Side-chain swaps in a minibinder against a phage tail protein

The target is a phage tail protein from Megamonas hypermegale, possibly a single domain of it.

Target sequence: MALIGTFGDIMFEVDMLNARIIKDYSRKISMRLAKHEIIGQKPLIEVLGEDLDEISFTMHLNSKLGIDPTKEFSKLQKICIGGQANYLILGMKLVSENPFIIESLSQEIKVVNSIGETVISDINISLKEYPVQSVLNTSGSSNNNGGVKLPWSLS

Starting binder sequence: SGPVYDLVFQPGDSPREVVDILVEVLYDRLGLSESETMRRTRRVMQAFIAAKIAGRPLRVRLDRHN

A model of the two together, with the target as the first chain:
């Protein structure tokens, strides 16, 4: 069973049977802390709040399965350089309440054919959380405009 | 012909709930494949980012074709 994911215009699968395999997926959640040194004692830690999440993974691309690794890298490069914020969706579920930007990309070309075309490559992708604030999100901590209603009773 | 769903998402709505509703309508009710459900969901979510920034509702009409 393949989990299908998206990030912007990029569609990918999260199992080993497809042309765009994600591996080494990791998510890092960090807190901002202040450390206050105390002479002769362990330091005092002050919790300042959440830091931005980081997500990293590797896309393994195999052209024998019907994709062009060079074209796929170009798509990711455009998203990265353009600073395009996109939601990350895996298995038809949103990963985070915030979109992400591509903080960095690197490519390792593994196999090249006799005419110089890339056959197999790995793309290392680092995402950084990119909070988007709505004009309407300035009201209190309680979200009185929360919840989405389906209009099924009106159809 | 076939069912049509008219949805309105407010800029303050939870993106997770928006995705869950889109998946329910596209996958469960309209019977689209997982691939097509994801393709259309990501497109709506791109528009939702713009709607959140603009502070305006996003109106979406969903059927088997579009």
């Amino acid at each position: 069973m393949a989990l299908i994911g998206t990030f912007g215009d990029i569609m990918f699968e999260v199992d080993m049977l497809n042309a765009r395999i994600i591996k080494d997926y990791s998510r890092k959640i960090s807190m901002r802390l202040a450390k206050h040194e105390i002479i002769g004692q362990k330091p005092l830690i002050e919790v300042l709040g959440e830091d931005l999440d980081e997500i990293s993974f590797t896309m393994h691309l195999n052209s024998k399965l019907g994709i062009d690794p060079t074209k796929e890298f170009s798509k990711l490069q455009k998203i990265c350089i353009g600073g395009q914020a996109n939601y990350l969706i895996l298995g038809m579920k949103l990963v985070s309440e915030n979109p992400f930007i591509i903080e960095s990309l690197s490519q390792e070309i593994k196999v090249v054919n006799s005419i110089g075309e890339t056959v197999i490559s790995d793309i290392n992708i680092s995402l950084k959380e990119y909070p988007v604030q709505s004009v309407l999100n300035t009201s209190g901590s309680s979200n009185n405009n929360g919840g989405v209603k389906l209009p099924w009773s009106l159809s | 012909s076939g069912p049509v769903y008219d949805l309105v998402f407010q800029p303050g709505d939870s993106p997770r709930e928006v995705v869950d509703i889109l998946v329910e309508v596209l996958y469960d009710r309209l019977g689209l494949s997982e691939s097509e459900t994801m393709r259309r969901t990501r497109r709506v979510m791109q528009a939702f980012i713009a709607a959140k920034i603009a502070g305006r509702p996003l109106r979406v009409r969903l059927d088997r074709h579009n």

Every structure and effect on binding described here comes from computation, not experiment.

In the first trial, giving the binder Pro15→Leu, in its first helix, will likely make it bind the target worse. The proline packs against target Tyr87 and Glu97. Leucine keeps the Tyr87 contact and makes a backbone hydrogen bond to Glu97, but the pose shifts and binder Ser14 loses its own bond to that glutamate. The larger side chain may not fit. The starting design remains the parent sequence, the best so far and the basis for each new swap.

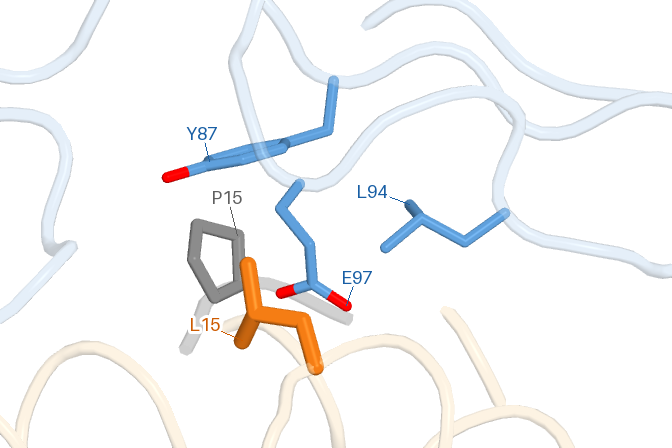
Pro15→Leu beside target Tyr87, Leu94 and Glu97, with the old side chain in gray, the new one in orange and target residues in blue. The close-ups each come from a single predicted structure, whose polar contacts are dashed; only those that persist from model to model count as bonds in the text.

The Phe9→Leu variant, altered in the binder's first strand, is predicted to bind about as strongly as the parent sequence. Phenylalanine rests on target Val148, whereas leucine finds no lasting partner. That hydrophobic contact appears dispensable, and the swap is not kept.

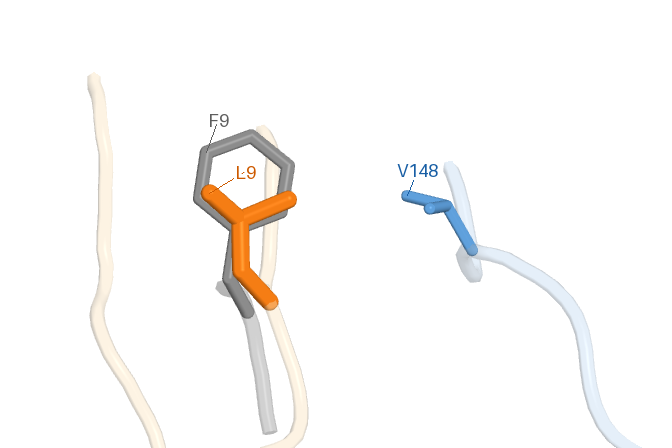
Phe9→Leu with target Val148.

Pro15→Tyr is computed to be highly unfavorable for binding. Where proline fits against target Tyr87 and Glu97, tyrosine leaves the binder without a reliable placement. No new contacts can be read, but a bulky ring plausibly crowds this spot.

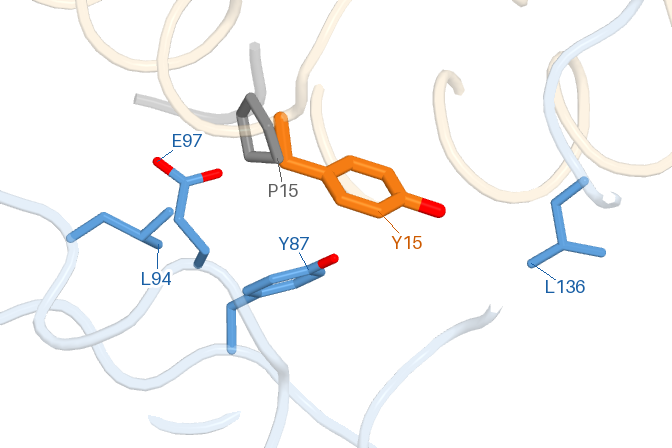
Pro15→Tyr with target Tyr87, Leu94, Glu97 and Leu136.

Against the target, Ile21→Asp in the first helix makes for an essentially unchanged binder in the prediction. Isoleucine packs on Val148 and Leu150 in the target's C-terminal tail, while aspartate lies against Pro151. Binder residues 4 to 6 also engage the tail, including a backbone hydrogen bond from Asp6 to target Ser153. These gains may offset the lost hydrophobic packing, or the tail may matter little. The parent sequence stands.

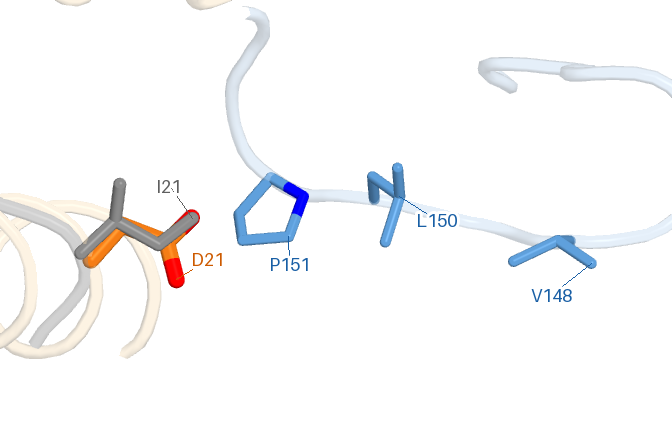
Ile21→Asp with target Val148, Leu150 and Pro151.

All told, the Arg16→Ser variant is expected to bind the target no differently. This first-helix arginine packs on target Leu94 and Glu97 and forms a salt bridge with the latter. Serine offers only a hydrogen bond to Glu97, which suggests that a positive charge is not required. Arginine is retained.

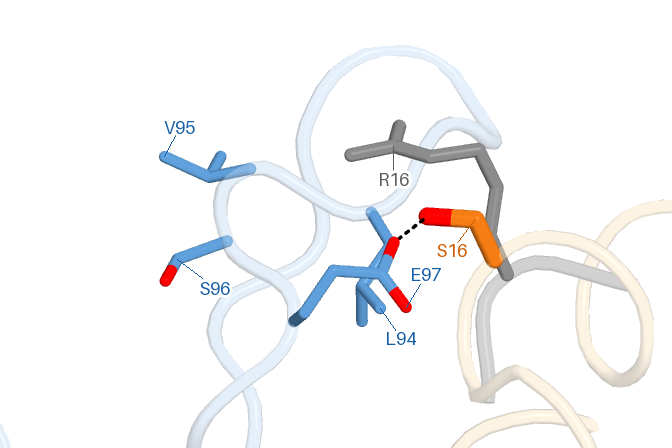
Arg16→Ser with target Leu94, Val95, Ser96 and Glu97.

If the binder is given Tyr27→Phe, farther along the same helix, its predicted binding stays about the same. Both rings pack on target Met92, so the hydroxyl seems to add little. The swap is set aside.

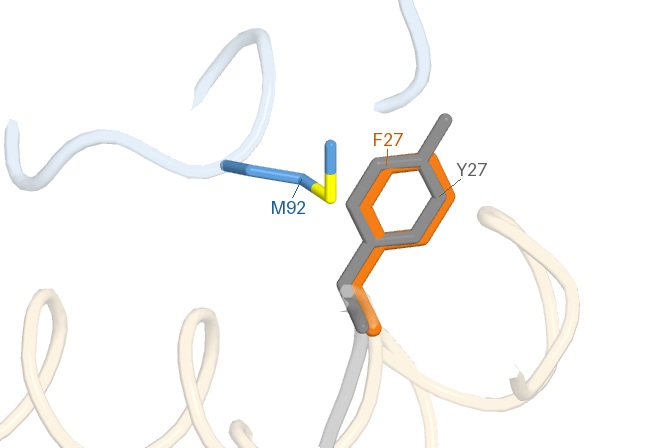
Tyr27→Phe with target Met92.

The Met45→Glu variant, altered in the second helix, seems from the model to bind far less strongly than the parent sequence. Methionine lies against target Tyr87, and with glutamate no dependable pose emerges. A likely reason is the cost of stripping water from a carboxylate to set it against a largely nonpolar surface.

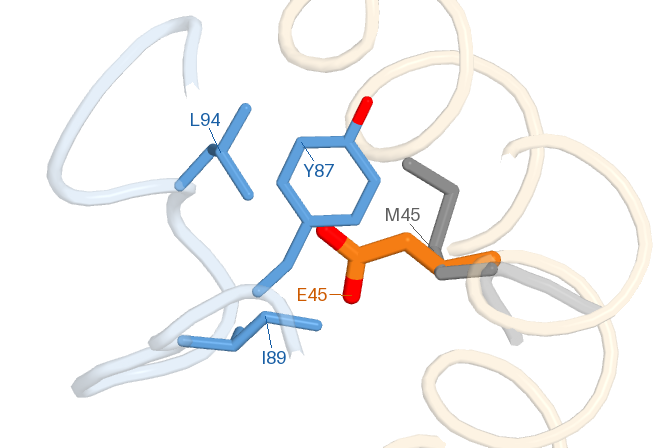
Met45→Glu, with the variant overlaid on the earlier design's pose, near target Tyr87, Ile89 and Leu94.

Met38→Gln, also in the second helix, is predicted to be unfavorable for binding. Methionine spreads across target Ile4, Gly5, Thr6, Met11, Ile89 and Met92. Glutamine touches only Ile4 and Gly91, hydrogen bonding to their backbones, and binder residues 4 to 6 again meet the target's tail. The new polar bonds apparently cannot repay the loss of broad hydrophobic packing.

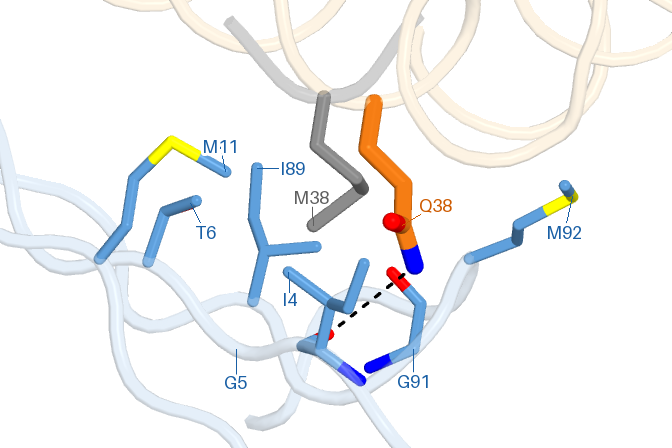
Met38→Gln with target Ile4, Gly5, Thr6, Met11, Ile89, Gly91 and Met92.

Against the target, Pro15→Arg makes for a much worse binder in the model. The proline's fit against target Tyr87 and Glu97 gives way to an uncertain pose. Although arginine could in principle pair with Glu97, its length probably counts against it, in line with the leucine and tyrosine results.

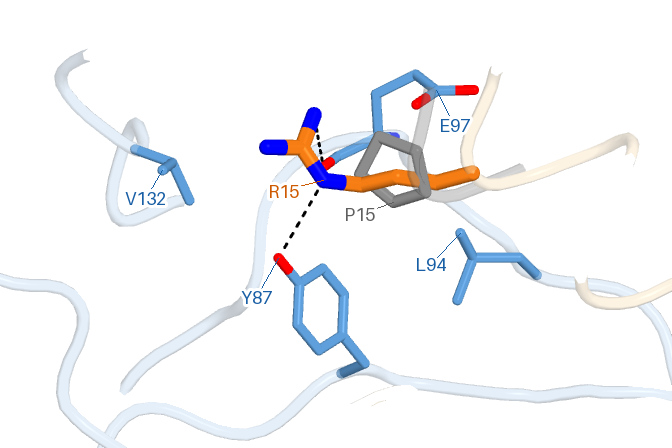
Pro15→Arg with target Tyr87, Leu94, Glu97 and Val132.

All told, the Asp6→Tyr variant is predicted to bind more weakly. Aspartate, in the first strand, only grazes target Pro151, and tyrosine just brushes Leu150 and Pro151. Elsewhere, binder Arg29 gains packing on target Trp152. These contacts do not explain the decline.

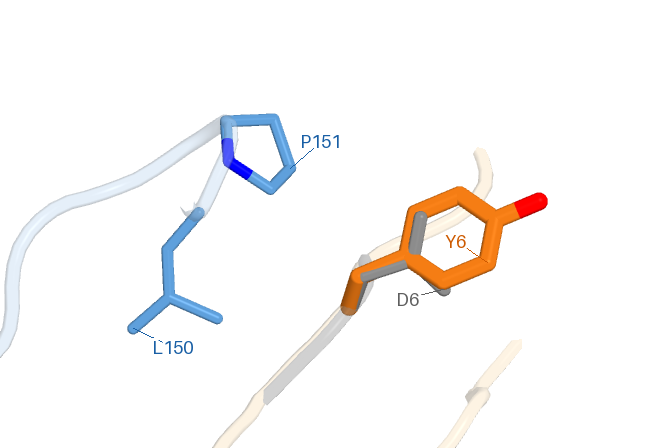
Asp6→Tyr, with the old binder overlaid on the new pose, near target Leu150 and Pro151.

Given Tyr27→Ser, the binder will likely bind the target no differently. Serine loses the ring's steady contact with target Met92, and binder Met38 slips off target Gly5. Together with the phenylalanine trial, this suggests that position 27 needs no aromatic ring. The parent sequence is still the starting design.

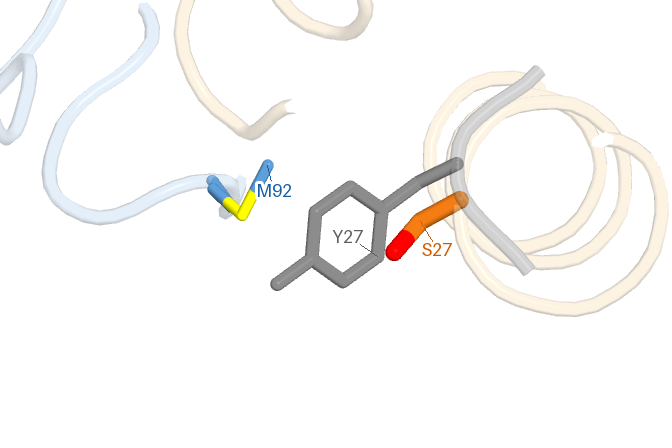
Tyr27→Ser with target Met92.

It seems from the prediction that the Pro15→Ala variant binds more strongly than the parent sequence. Alanine preserves the packing on target Tyr87 and Glu97 and, having the backbone NH that proline lacks, donates a hydrogen bond to Glu97. Binder Tyr5 also packs on target Trp152, and binder Asp6 bonds to target Ser153 and Ser155. Leucine makes the same Glu97 bond yet fares worse, so the advantage probably lies in combining a free NH with a small side chain. This variant becomes the parent sequence.

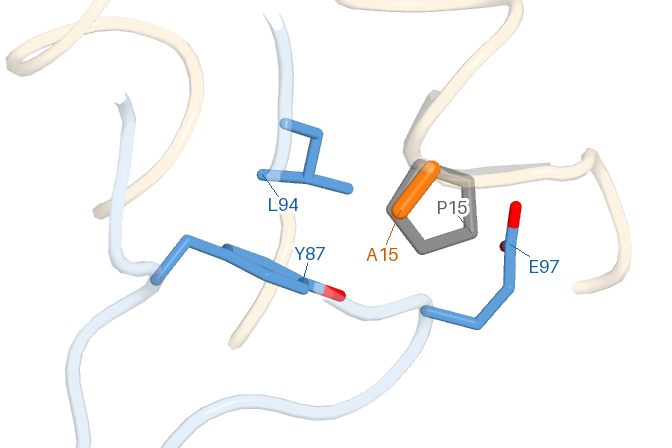
Pro15→Ala with target Tyr87, Leu94 and Glu97.

Asp20→Glu, in the first helix, is computed to be neutral for binding. Aspartate forms a salt bridge with target Lys93, while the longer glutamate holds no consistent contact. The ion pair seems to contribute little, as is common where water competes for the charges. Aspartate stays.

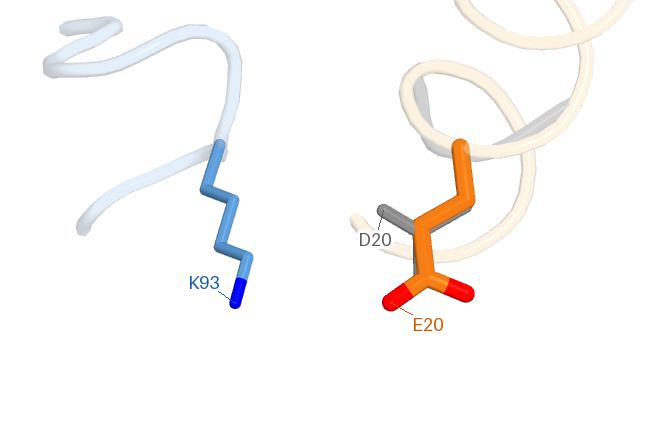
Asp20→Glu with target Lys93.

Against the target, Glu34→Asp in the second helix leaves predicted binding about unchanged. Glutamate packs on target Met92, and aspartate on both Ile4 and Met92. Binder Val4 and Tyr5 lose contacts with target Trp152, Leu154 and Ser155 at no evident net cost. The swap is not adopted.

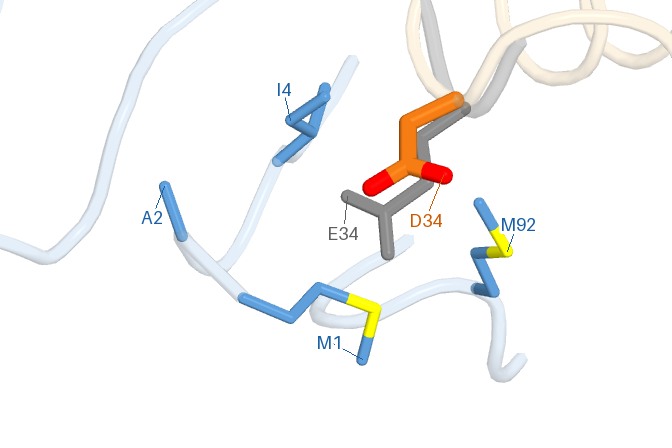
Glu34→Asp, with the old binder overlaid on the new pose, near target Met1, Ala2, Ile4 and Met92.

All told, the Arg61→Tyr variant is modelled to bind no differently. Arginine, in the second strand, scarcely reaches target Ser155, and tyrosine has no stable contact. The pose shifts and the same Val4 and Tyr5 contacts disappear, again suggesting that the target's tail contributes little. Arginine is kept.

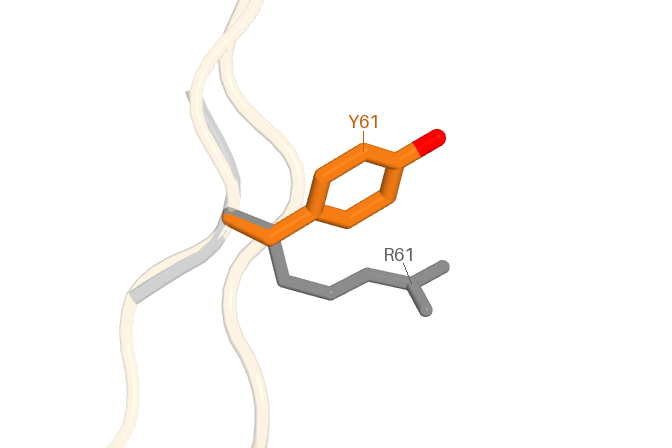
Arg61→Tyr, with the old binder overlaid on the new pose and no target residue near enough to draw.

If the binder is given Ile49→Leu, in its second helix, it will likely bind the target better. Isoleucine packs on target Asn86, Tyr87 and Pro99. Leucine keeps Tyr87 and Pro99 and trades Asn86 for the nonpolar Ala85 and Val132. Binder Gln46 gains a hydrogen bond to target Asp9, while binder Ala15 and Met38 lose packing on target Glu97 and Thr6, respectively. Branching farther from the backbone may let leucine fit this hydrophobic patch better, and leucine generally suits helices. The swap joins Ala15 in the parent sequence.

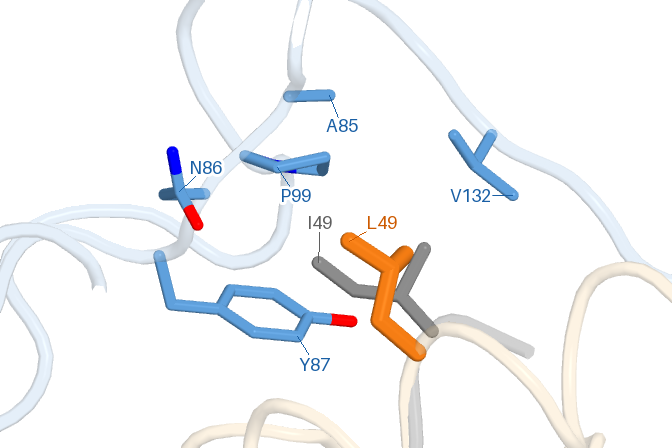
Ile49→Leu with target Ala85, Asn86, Tyr87, Pro99 and Val132.

The Arg42→Ser variant, altered in the same helix, is expected to bind more strongly than the parent sequence. Arginine packs on target Thr6 and Met11 and forms a salt bridge with Asp9. Serine keeps only the Thr6 packing and adds a hydrogen bond to the backbone of target Gly8. Binder Met38 regains target Thr6, and binder Arg16 no longer lies near the like-charged target Arg27 or packs on Ser96. A short polar side chain may let the helix settle more comfortably against this loop, outweighing the lost salt bridge. The swap is carried forward.

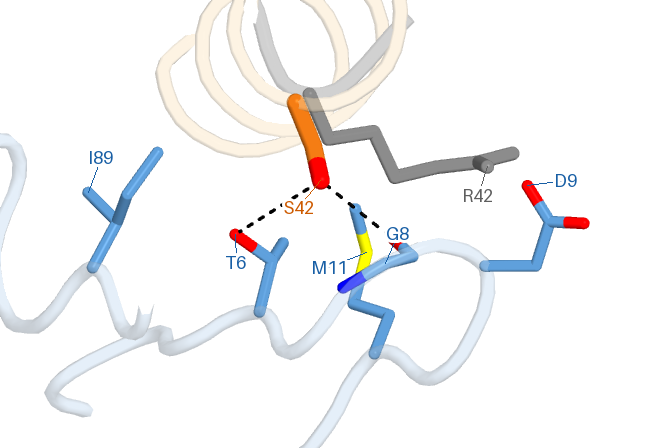
Arg42→Ser with target Thr6, Gly8, Asp9, Met11 and Ile89.

Glu34→Met is predicted to be neutral for binding. Both side chains pack on target Ile4 and Met92, and binder Gln10 picks up a contact with target Gly140. Since glutamate, aspartate and methionine perform alike, this position appears insensitive to charge. Glutamate remains.

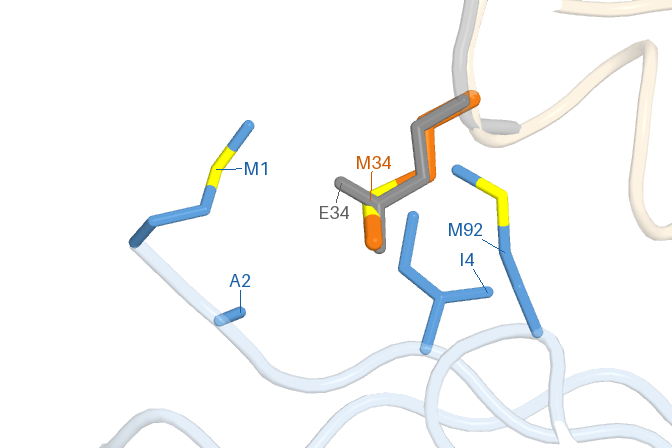
Glu34→Met with target Met1, Ala2, Ile4 and Met92.

The best design overall carries Pro15→Ala + Arg42→Ser + Ile49→Leu. It has a confidently modelled interface and is predicted to bind far better than the starting design.

Final binder sequence: SGPVYDLVFQPGDSAREVVDILVEVLYDRLGLSESETMRRTSRVMQAFLAAKIAGRPLRVRLDRHN

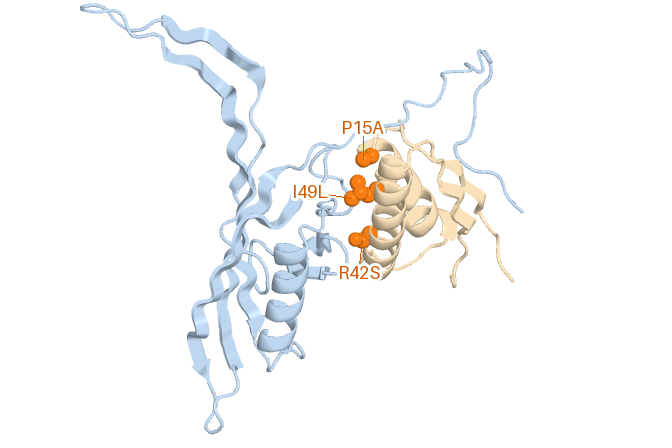
The whole final complex, with the target in pale blue, the binder in pale orange and the side chains that differ from the start as orange spheres.

For this target, the predictions favor a binder whose second helix presents hydrophobic side chains: Met38 on the patch around target Ile4, Ile89 and Met92, Met45 on target Tyr87, and Leu49 among target Ala85, Tyr87, Pro99 and Val132. On that same helix, a small hydrogen-bonding serine at position 42 is preferred to arginine beside target Gly8. In the first helix, they favor alanine at position 15, small enough to sit against target Tyr87 while its backbone bonds to Glu97.

Binder positions 9, 16, 20, 21, 27, 34 and 61 tolerate the swaps tried, and neither salt bridges nor contacts with the target's tail reliably track predicted binding. The predictions argue against large side chains at position 15, polar or charged replacements for the methionines at 38 and 45, and, for reasons the contacts leave unclear, tyrosine at position 6.